Substitutions in a nanobody against an ArsR-type helix-turn-helix protein

The target, an HTH arsR-type domain-containing protein from Candidatus Woesearchaeota: MRCKIKGVVHKKIHSNYKKYINKLIFLNIMPEQLSSFRIVFGNTPTVKVLDFLLEHREFDYSLTEIARNADVGWSTLYQFWPGFVKLGLVKKTRNIGRATLYKLDEKNSLVKGLIELDRKVSEVMVEKELSKRSFVKVKH

The starting nanobody, numbered sequentially along its chain: QVQLQESGGGLVQAGGSLRLSCAASGNIGSIDNAGWYRQAPGKEREFVAGIEGDDTNYADSVKGRFTISRDNAKNTVYLQMNSLKPEDTAVYYCAAEFRGRNYWYWGQGTQVTVSS

The site combined a helical surface of the target, including Trp74, Ser75, Tyr78, Pro82 and Val85, with a strand-and-loop region carrying Lys92, Asn95, Arg98 and Tyr102. Nothing here was measured: the structures were computed, and every binding outcome is a prediction drawn from them. Each mutant was compared with the parent sequence, meaning the best design up to that point. All substitutions were in the binder.

Asn57→Val in CDR2 was paired with Asn102→Gln in CDR3. Asn57 had rested against the target's Trp74, and Asn102 had hydrogen-bonded to the backbone of its Lys92. The models suggested that the pair may render the binder more potent. Val57 reached the target's Ser75 and Tyr78 as well as Trp74, while the longer Gln102 kept the hydrogen bond and lay against Lys91 and Lys92. Broader packing probably helped, though neither substitution could be credited alone. This mutant became the parent sequence.

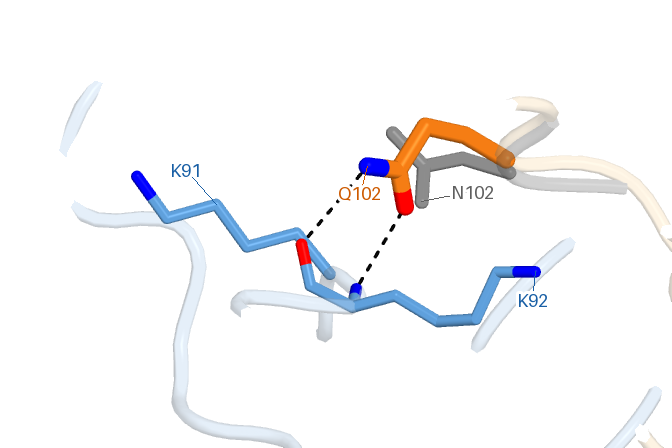
Asn102→Gln beside the target's Lys91 and Lys92, with the old side chain gray, the new one orange and target residues blue. These views use one predicted model apiece and draw its polar contacts as dashes; some don't hold up in repeat predictions, and the text doesn't count them.

Glu52→Lys in CDR2 came with Trp104→Met in CDR3. Glu52 had hydrogen-bonded to the backbone of the target's Thr100, and Trp104 had covered its Tyr78, Trp81, Pro82 and Val85. Together they sharply reduced predicted binding and were discarded. The mutant could not be placed reliably on the target. Reversing a charge or removing a broad ring from a hydrophobic patch could each have been responsible.

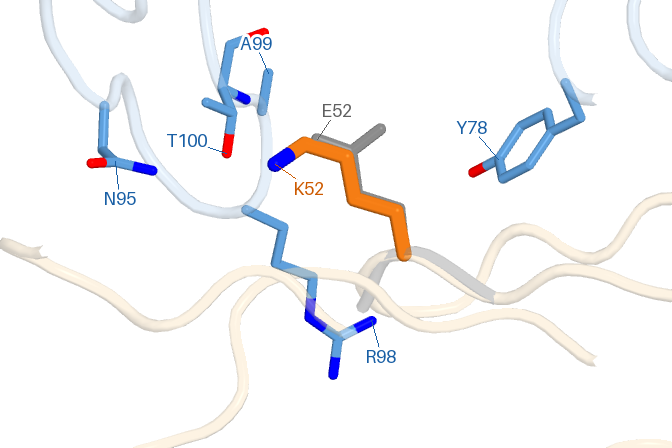
Glu52→Lys, laid onto the earlier design's pose, with the target's Tyr78, Asn95, Arg98, Ala99 and Thr100.

Tyr103→Glu replaced a CDR3 residue that only grazed the target's Val85. By prediction, it made the binder superior to the parent sequence, and it was carried forward. The glutamate was just as peripheral, so direct contacts did not explain the gain.

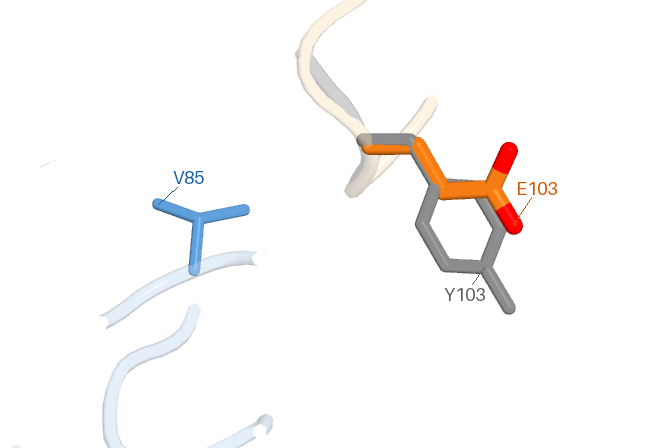
Tyr103→Glu near the target's Val85.

Asp32→Glu in CDR1 was combined with Gly50→Ser in CDR2. Asp32 had formed a salt bridge with the target's Lys92 and a hydrogen bond with its Asn95, while Gly50 sat at the fringe of its Tyr78. The computed result was much weaker binding, and the pair was dropped. No dependable pose emerged. Glutamate preserved the charge but may have reached too far, or serine may have crowded the space beside the tyrosine.

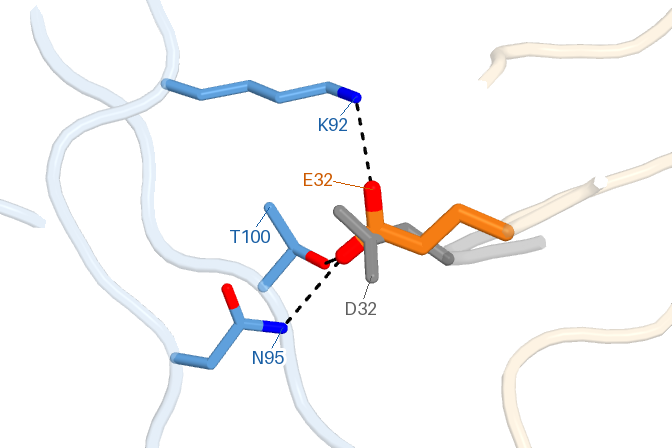
Asp32→Glu with the target's Lys92, Asn95 and Thr100.

Tyr58→Gly removed a CDR2 ring from a position in slight contact with the target's Ser75. The mutant showed essentially unchanged binding in the models and was not adopted. The slight contact persisted, suggesting that the ring had contributed little. Elsewhere, the binder's Asn33 switched from the target's Tyr78 to its Tyr102.

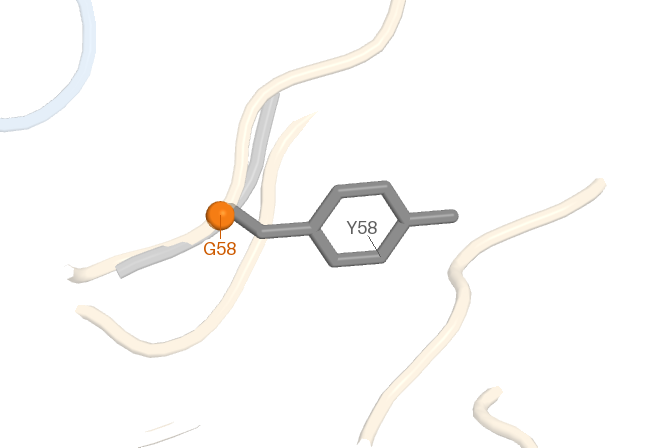
Tyr58→Gly, with no target residue close enough to be drawn.

Thr56→Tyr in CDR2 accompanied Arg99→Leu in CDR3. Thr56 had brushed the target's Trp74, whereas Arg99 had lain against its Asn95 and hydrogen-bonded to it. The prediction came down to far poorer binding, so the parent sequence stood. Tyr56 made no more of the tryptophan than threonine had, and Leu99 only skimmed the target's Lys92 and Asn95. Leucine's shorter, nonpolar side chain plausibly suited this polar spot badly, although it was not tested alone.

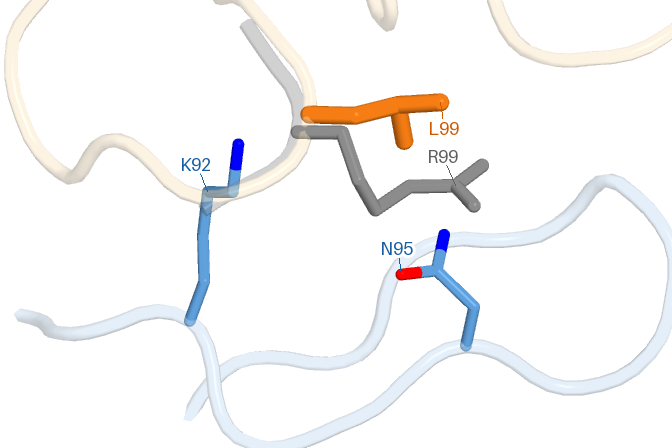
Arg99→Leu with the target's Lys92 and Asn95.

Gly50→Thr and Tyr58→His altered two CDR2 residues in marginal contact with the target's Tyr78 and Ser75, respectively. Modelling indicated that they may leave the binder less potent, and neither was kept. His58 stayed marginal. Thr50 packed against the target's Tyr78, but the binder's Asn33 lost its packing on that ring and its Trp104 lost the target's Trp81. Filling the space at position 50 may have displaced more useful contacts.

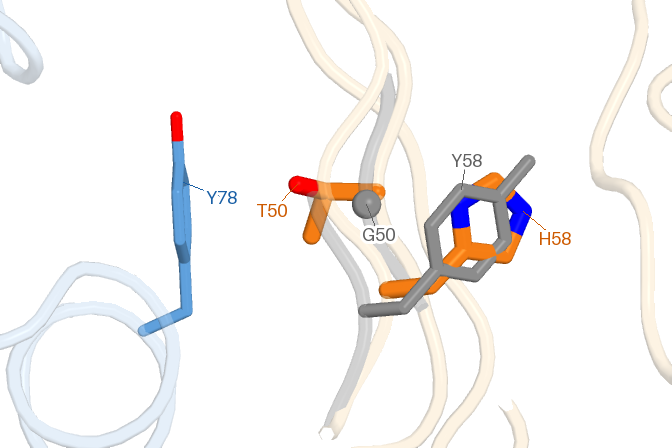
Gly50→Thr and Tyr58→His with the target's Tyr78.

Ala59→Ser in CDR2 was made with Trp104→Ile. Ala59 had lightly touched the target's Ser75, and Trp104 had lain across its Trp81, Pro82 and Val85. These substitutions greatly reduced predicted binding and were rejected. The binder moved to a different pose, in which neither new residue held a consistent contact. As with methionine earlier, a smaller hydrophobic side chain seemed a poor stand-in for the flat indole, but both mutants carried a second change.

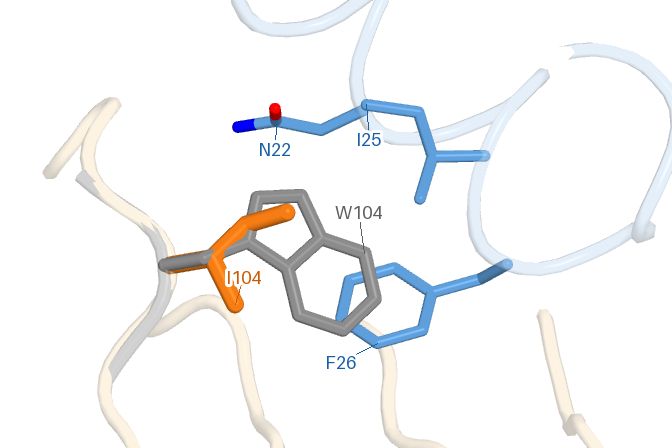
Trp104→Ile, with the old binder laid onto the mutant's pose, and the target's Asn22, Ile25 and Phe26.

Asp32→Thr changed only the aspartate that paired with the target's Lys92 and Asn95. In the computed comparison, it made the binder far inferior to the parent sequence, which was retained. Threonine formed neither the salt bridge nor the hydrogen bond, and the binder's Arg99 also lost its hydrogen bond to Asn95. The carboxylate probably anchored a small polar network that a neutral hydroxyl could not sustain.

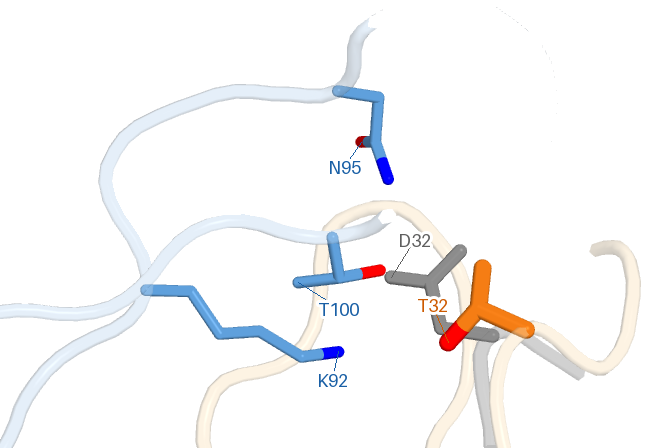
Asp32→Thr with the target's Lys92, Asn95 and Thr100.

Asp54→Lys in CDR2 was paired with Phe98→Tyr in CDR3. Asp54 had packed against the target's Arg98 and formed a salt bridge with it, and the binder's Phe98 had made a backbone hydrogen bond to the target's Lys92. Computed binding was about the same, and the pair was set aside. Tyr98 kept the backbone bond. Lys54 still lay against the arginine, now with like charges close together. Either the salt bridge was worth little, or its loss was offset, perhaps by the binder's Trp104 regaining the target's Tyr78.

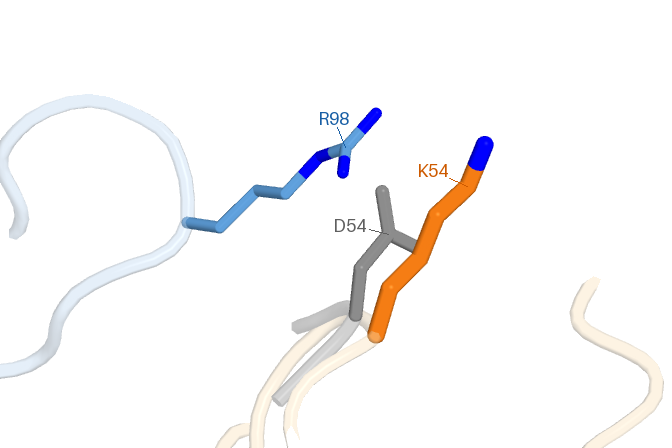
Asp54→Lys beside the target's Arg98.

Arg101→Lys exchanged a CDR3 residue whose backbone hydrogen-bonded to the target's Lys92. The mutant showed similar predicted binding, and the parent sequence remained. Lysine preserved both the charge and the bond, as would be expected of a contact made through the main chain.

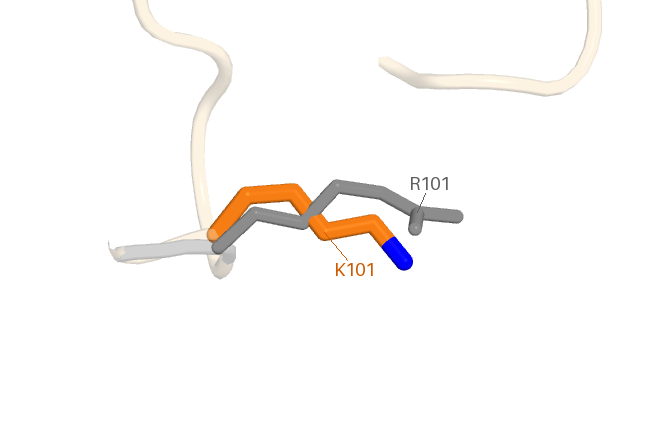
Arg101→Lys, with no target residue near enough to be drawn.

Val57→Asn restored the starting residue, this time alongside Tyr58→Gly. Val57 had packed against the target's Trp74, Ser75 and Tyr78, while Tyr58 hardly met Ser75. On balance, the prediction was improved binding, and this mutant became the parent sequence. Asn57 packed only against Trp74, but the backbone of Gly58 hydrogen-bonded to Ser75. The framework residues Tyr37 and Phe47 gained packing on the target's Tyr78 and Trp74, respectively. Since Tyr58→Gly alone had been neutral, the benefit apparently involved Asn57, perhaps because the pair let the binder settle differently on the helical surface.

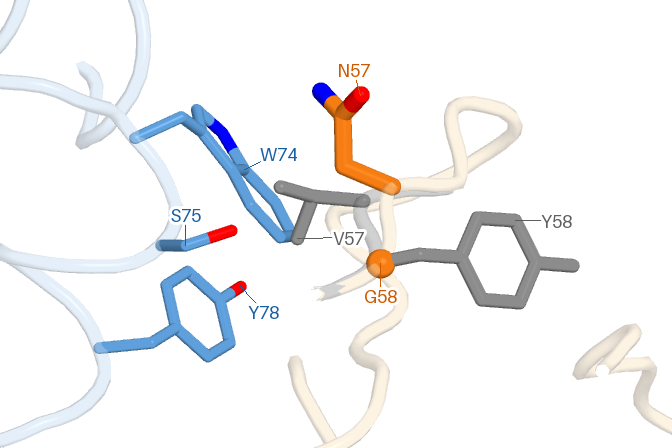
Val57→Asn and Tyr58→Gly with the target's Trp74, Ser75 and Tyr78.

Asp32→Ile placed a hydrocarbon side chain where aspartate still bonded to the target's Lys92 and Asn95. The models implied that it may render the binder far less potent, and it was discarded. Isoleucine lost both bonds and merely grazed the target's Arg98 and Thr100. Taken with the threonine and glutamate mutants, this suggested a need for negative charge, possibly at aspartate's particular reach.

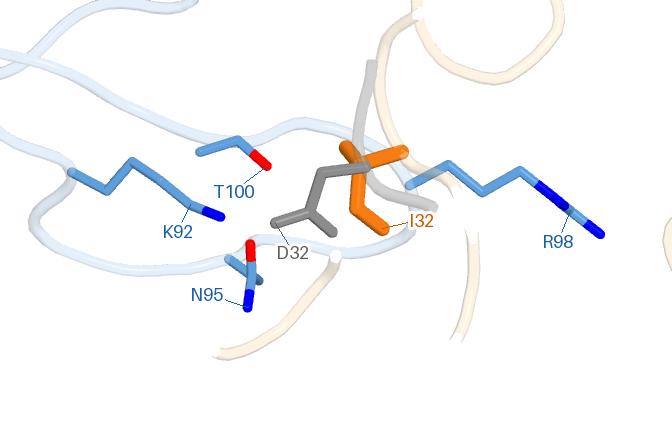
Asp32→Ile with the target's Lys92, Asn95, Arg98 and Thr100.

Asn57→Asp was combined with Glu97→Phe in CDR3. Asn57 had touched the target's Trp74, and Glu97 had packed against its Lys92 and Tyr102 while hydrogen-bonding to the tyrosine. The pair cut predicted binding steeply and was not kept. Both positions retained their packing, but Phe97 could not make the hydrogen bond, and the binder's Arg99 now sat near the like-charged Lys92 of the target. Glutamate may have been balancing these positive charges, though Asp57 could also have contributed to the decline.

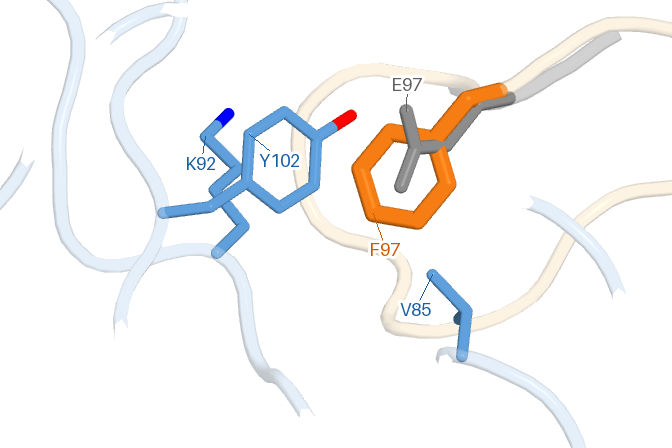
Glu97→Phe with the target's Val85, Lys92 and Tyr102.

Gly50→Tyr and Ile51→Gln changed adjacent CDR2 residues. Gly50 had bordered the target's Trp74 and Tyr78, and the backbone of Ile51 had hydrogen-bonded to Tyr78. The binder was predicted to be much inferior to the parent sequence, which stayed in place. Tyr50 packed against Tyr78, but the binder's Tyr37 lost its packing there and Gln51 made no lasting contact. Crowding at position 50 would also fit the serine and threonine mutants, although none isolated it.

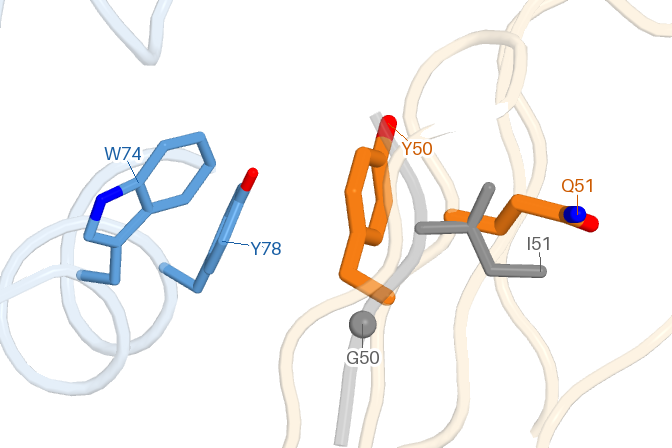
Gly50→Tyr and Ile51→Gln with the target's Trp74 and Tyr78.

Gly58→Ser added a small side chain where the binder's backbone hydrogen-bonded to the target's Ser75. The calculation gave practically unaltered binding, and glycine was retained. The bond survived, so there appeared to be room for serine but nothing to gain from it.

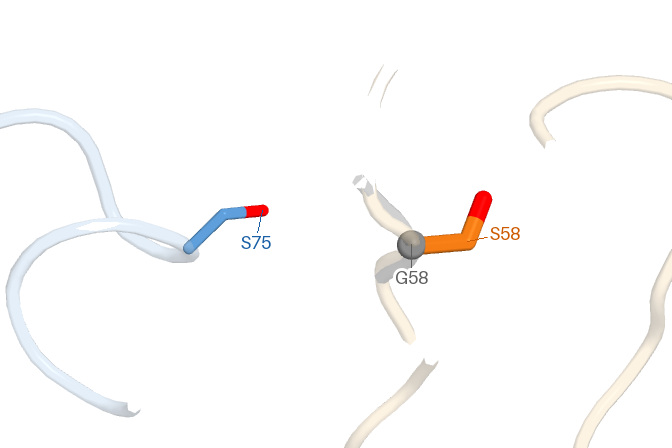
Gly58→Ser beside the target's Ser75.

Gly58→Phe came with Glu97→Leu. Gly58 had supplied the backbone bond to the target's Ser75, and Glu97 had engaged its Lys92 and Tyr102. This mutant showed greatly reduced binding in the models and was dropped. Phe58 kept only a faint contact with Ser75, while Leu97 packed against Tyr102 but lost the hydrogen bond and the packing on Lys92. Earlier designs had tolerated a ring at position 58, so the missing carboxylate was the likelier cause, though the effects were not separated.

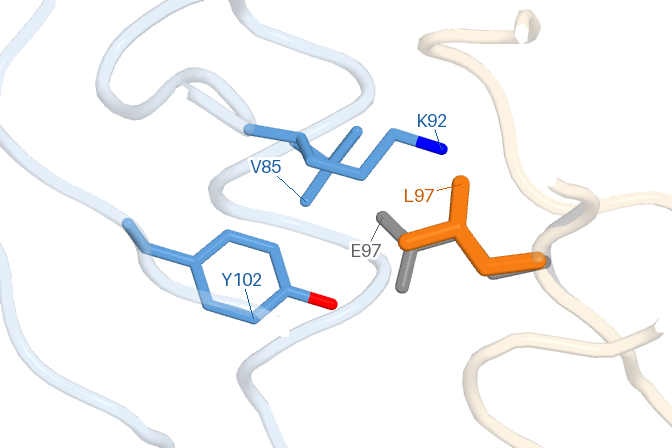
Glu97→Leu with the target's Val85, Lys92 and Tyr102.

Ala59→Gln lengthened a residue on the margin of the target's Ser75. In the end, predicted binding was about unaffected, and the substitution was not adopted. Glutamine remained just as marginal. This tolerance hinted that Trp104→Ile had been the more damaging partner of Ala59→Ser.

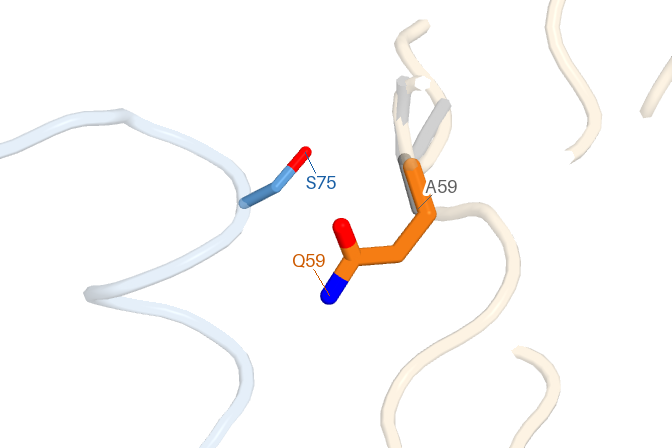
Ala59→Gln near the target's Ser75.

The best design carried Tyr58→Gly, Asn102→Gln and Tyr103→Glu, with position 57 back at asparagine. Its interface was modelled with confidence, and it was predicted to bind far better than the starting nanobody.

Its sequence: QVQLQESGGGLVQAGGSLRLSCAASGNIGSIDNAGWYRQAPGKEREFVAGIEGDDTNGADSVKGRFTISRDNAKNTVYLQMNSLKPEDTAVYYCAAEFRGRQEWYWGQGTQVTVSS

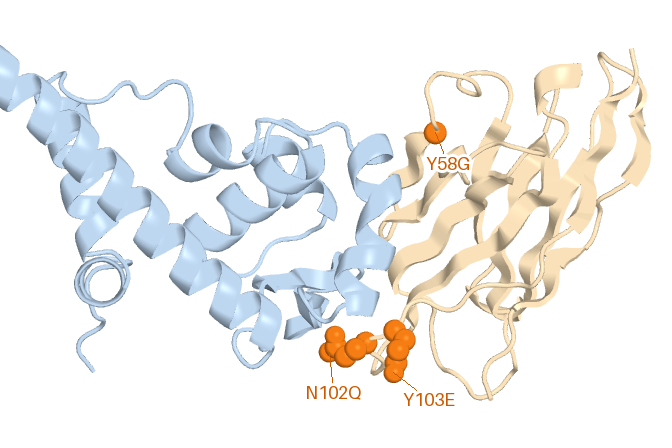
The whole final complex, with the target pale blue, the binder pale orange and the side chains that differ from the start shown as orange spheres.

Overall, the predictions favored acidic and polar partners for the target's strands. The clearest case was the binder's Asp32, paired with the target's Lys92 and Asn95, where neutral replacements alone were very costly. Paired substitutions also supported keeping Glu97 against the target's Tyr102 and a long polar residue, Arg99, against its Asn95. Gln102 added packing on the target's Lys91 and Lys92, while binder positions 98 and 101 bonded through their backbones and accepted conservative changes.

On the helical surface, the predictions favored the broad ring of the binder's Trp104 over the target's Tyr78, Trp81, Pro82 and Val85, flanked by the framework aromatics Tyr37, Phe47 and Trp106. In CDR2 they favored Glu52 hydrogen-bonding to the target's Leu63, Thr64 and Trp74, and Asn57 followed by glycine or serine near its Ser75. Binder positions 54 and 59 looked permissive, and Glu103 helped without an evident contact. The changes to avoid were replacing Asp32 and, on the less direct evidence of double mutants, adding a side chain at position 50, reversing the charge at 52, making 97 or 99 hydrophobic, or shrinking Trp104.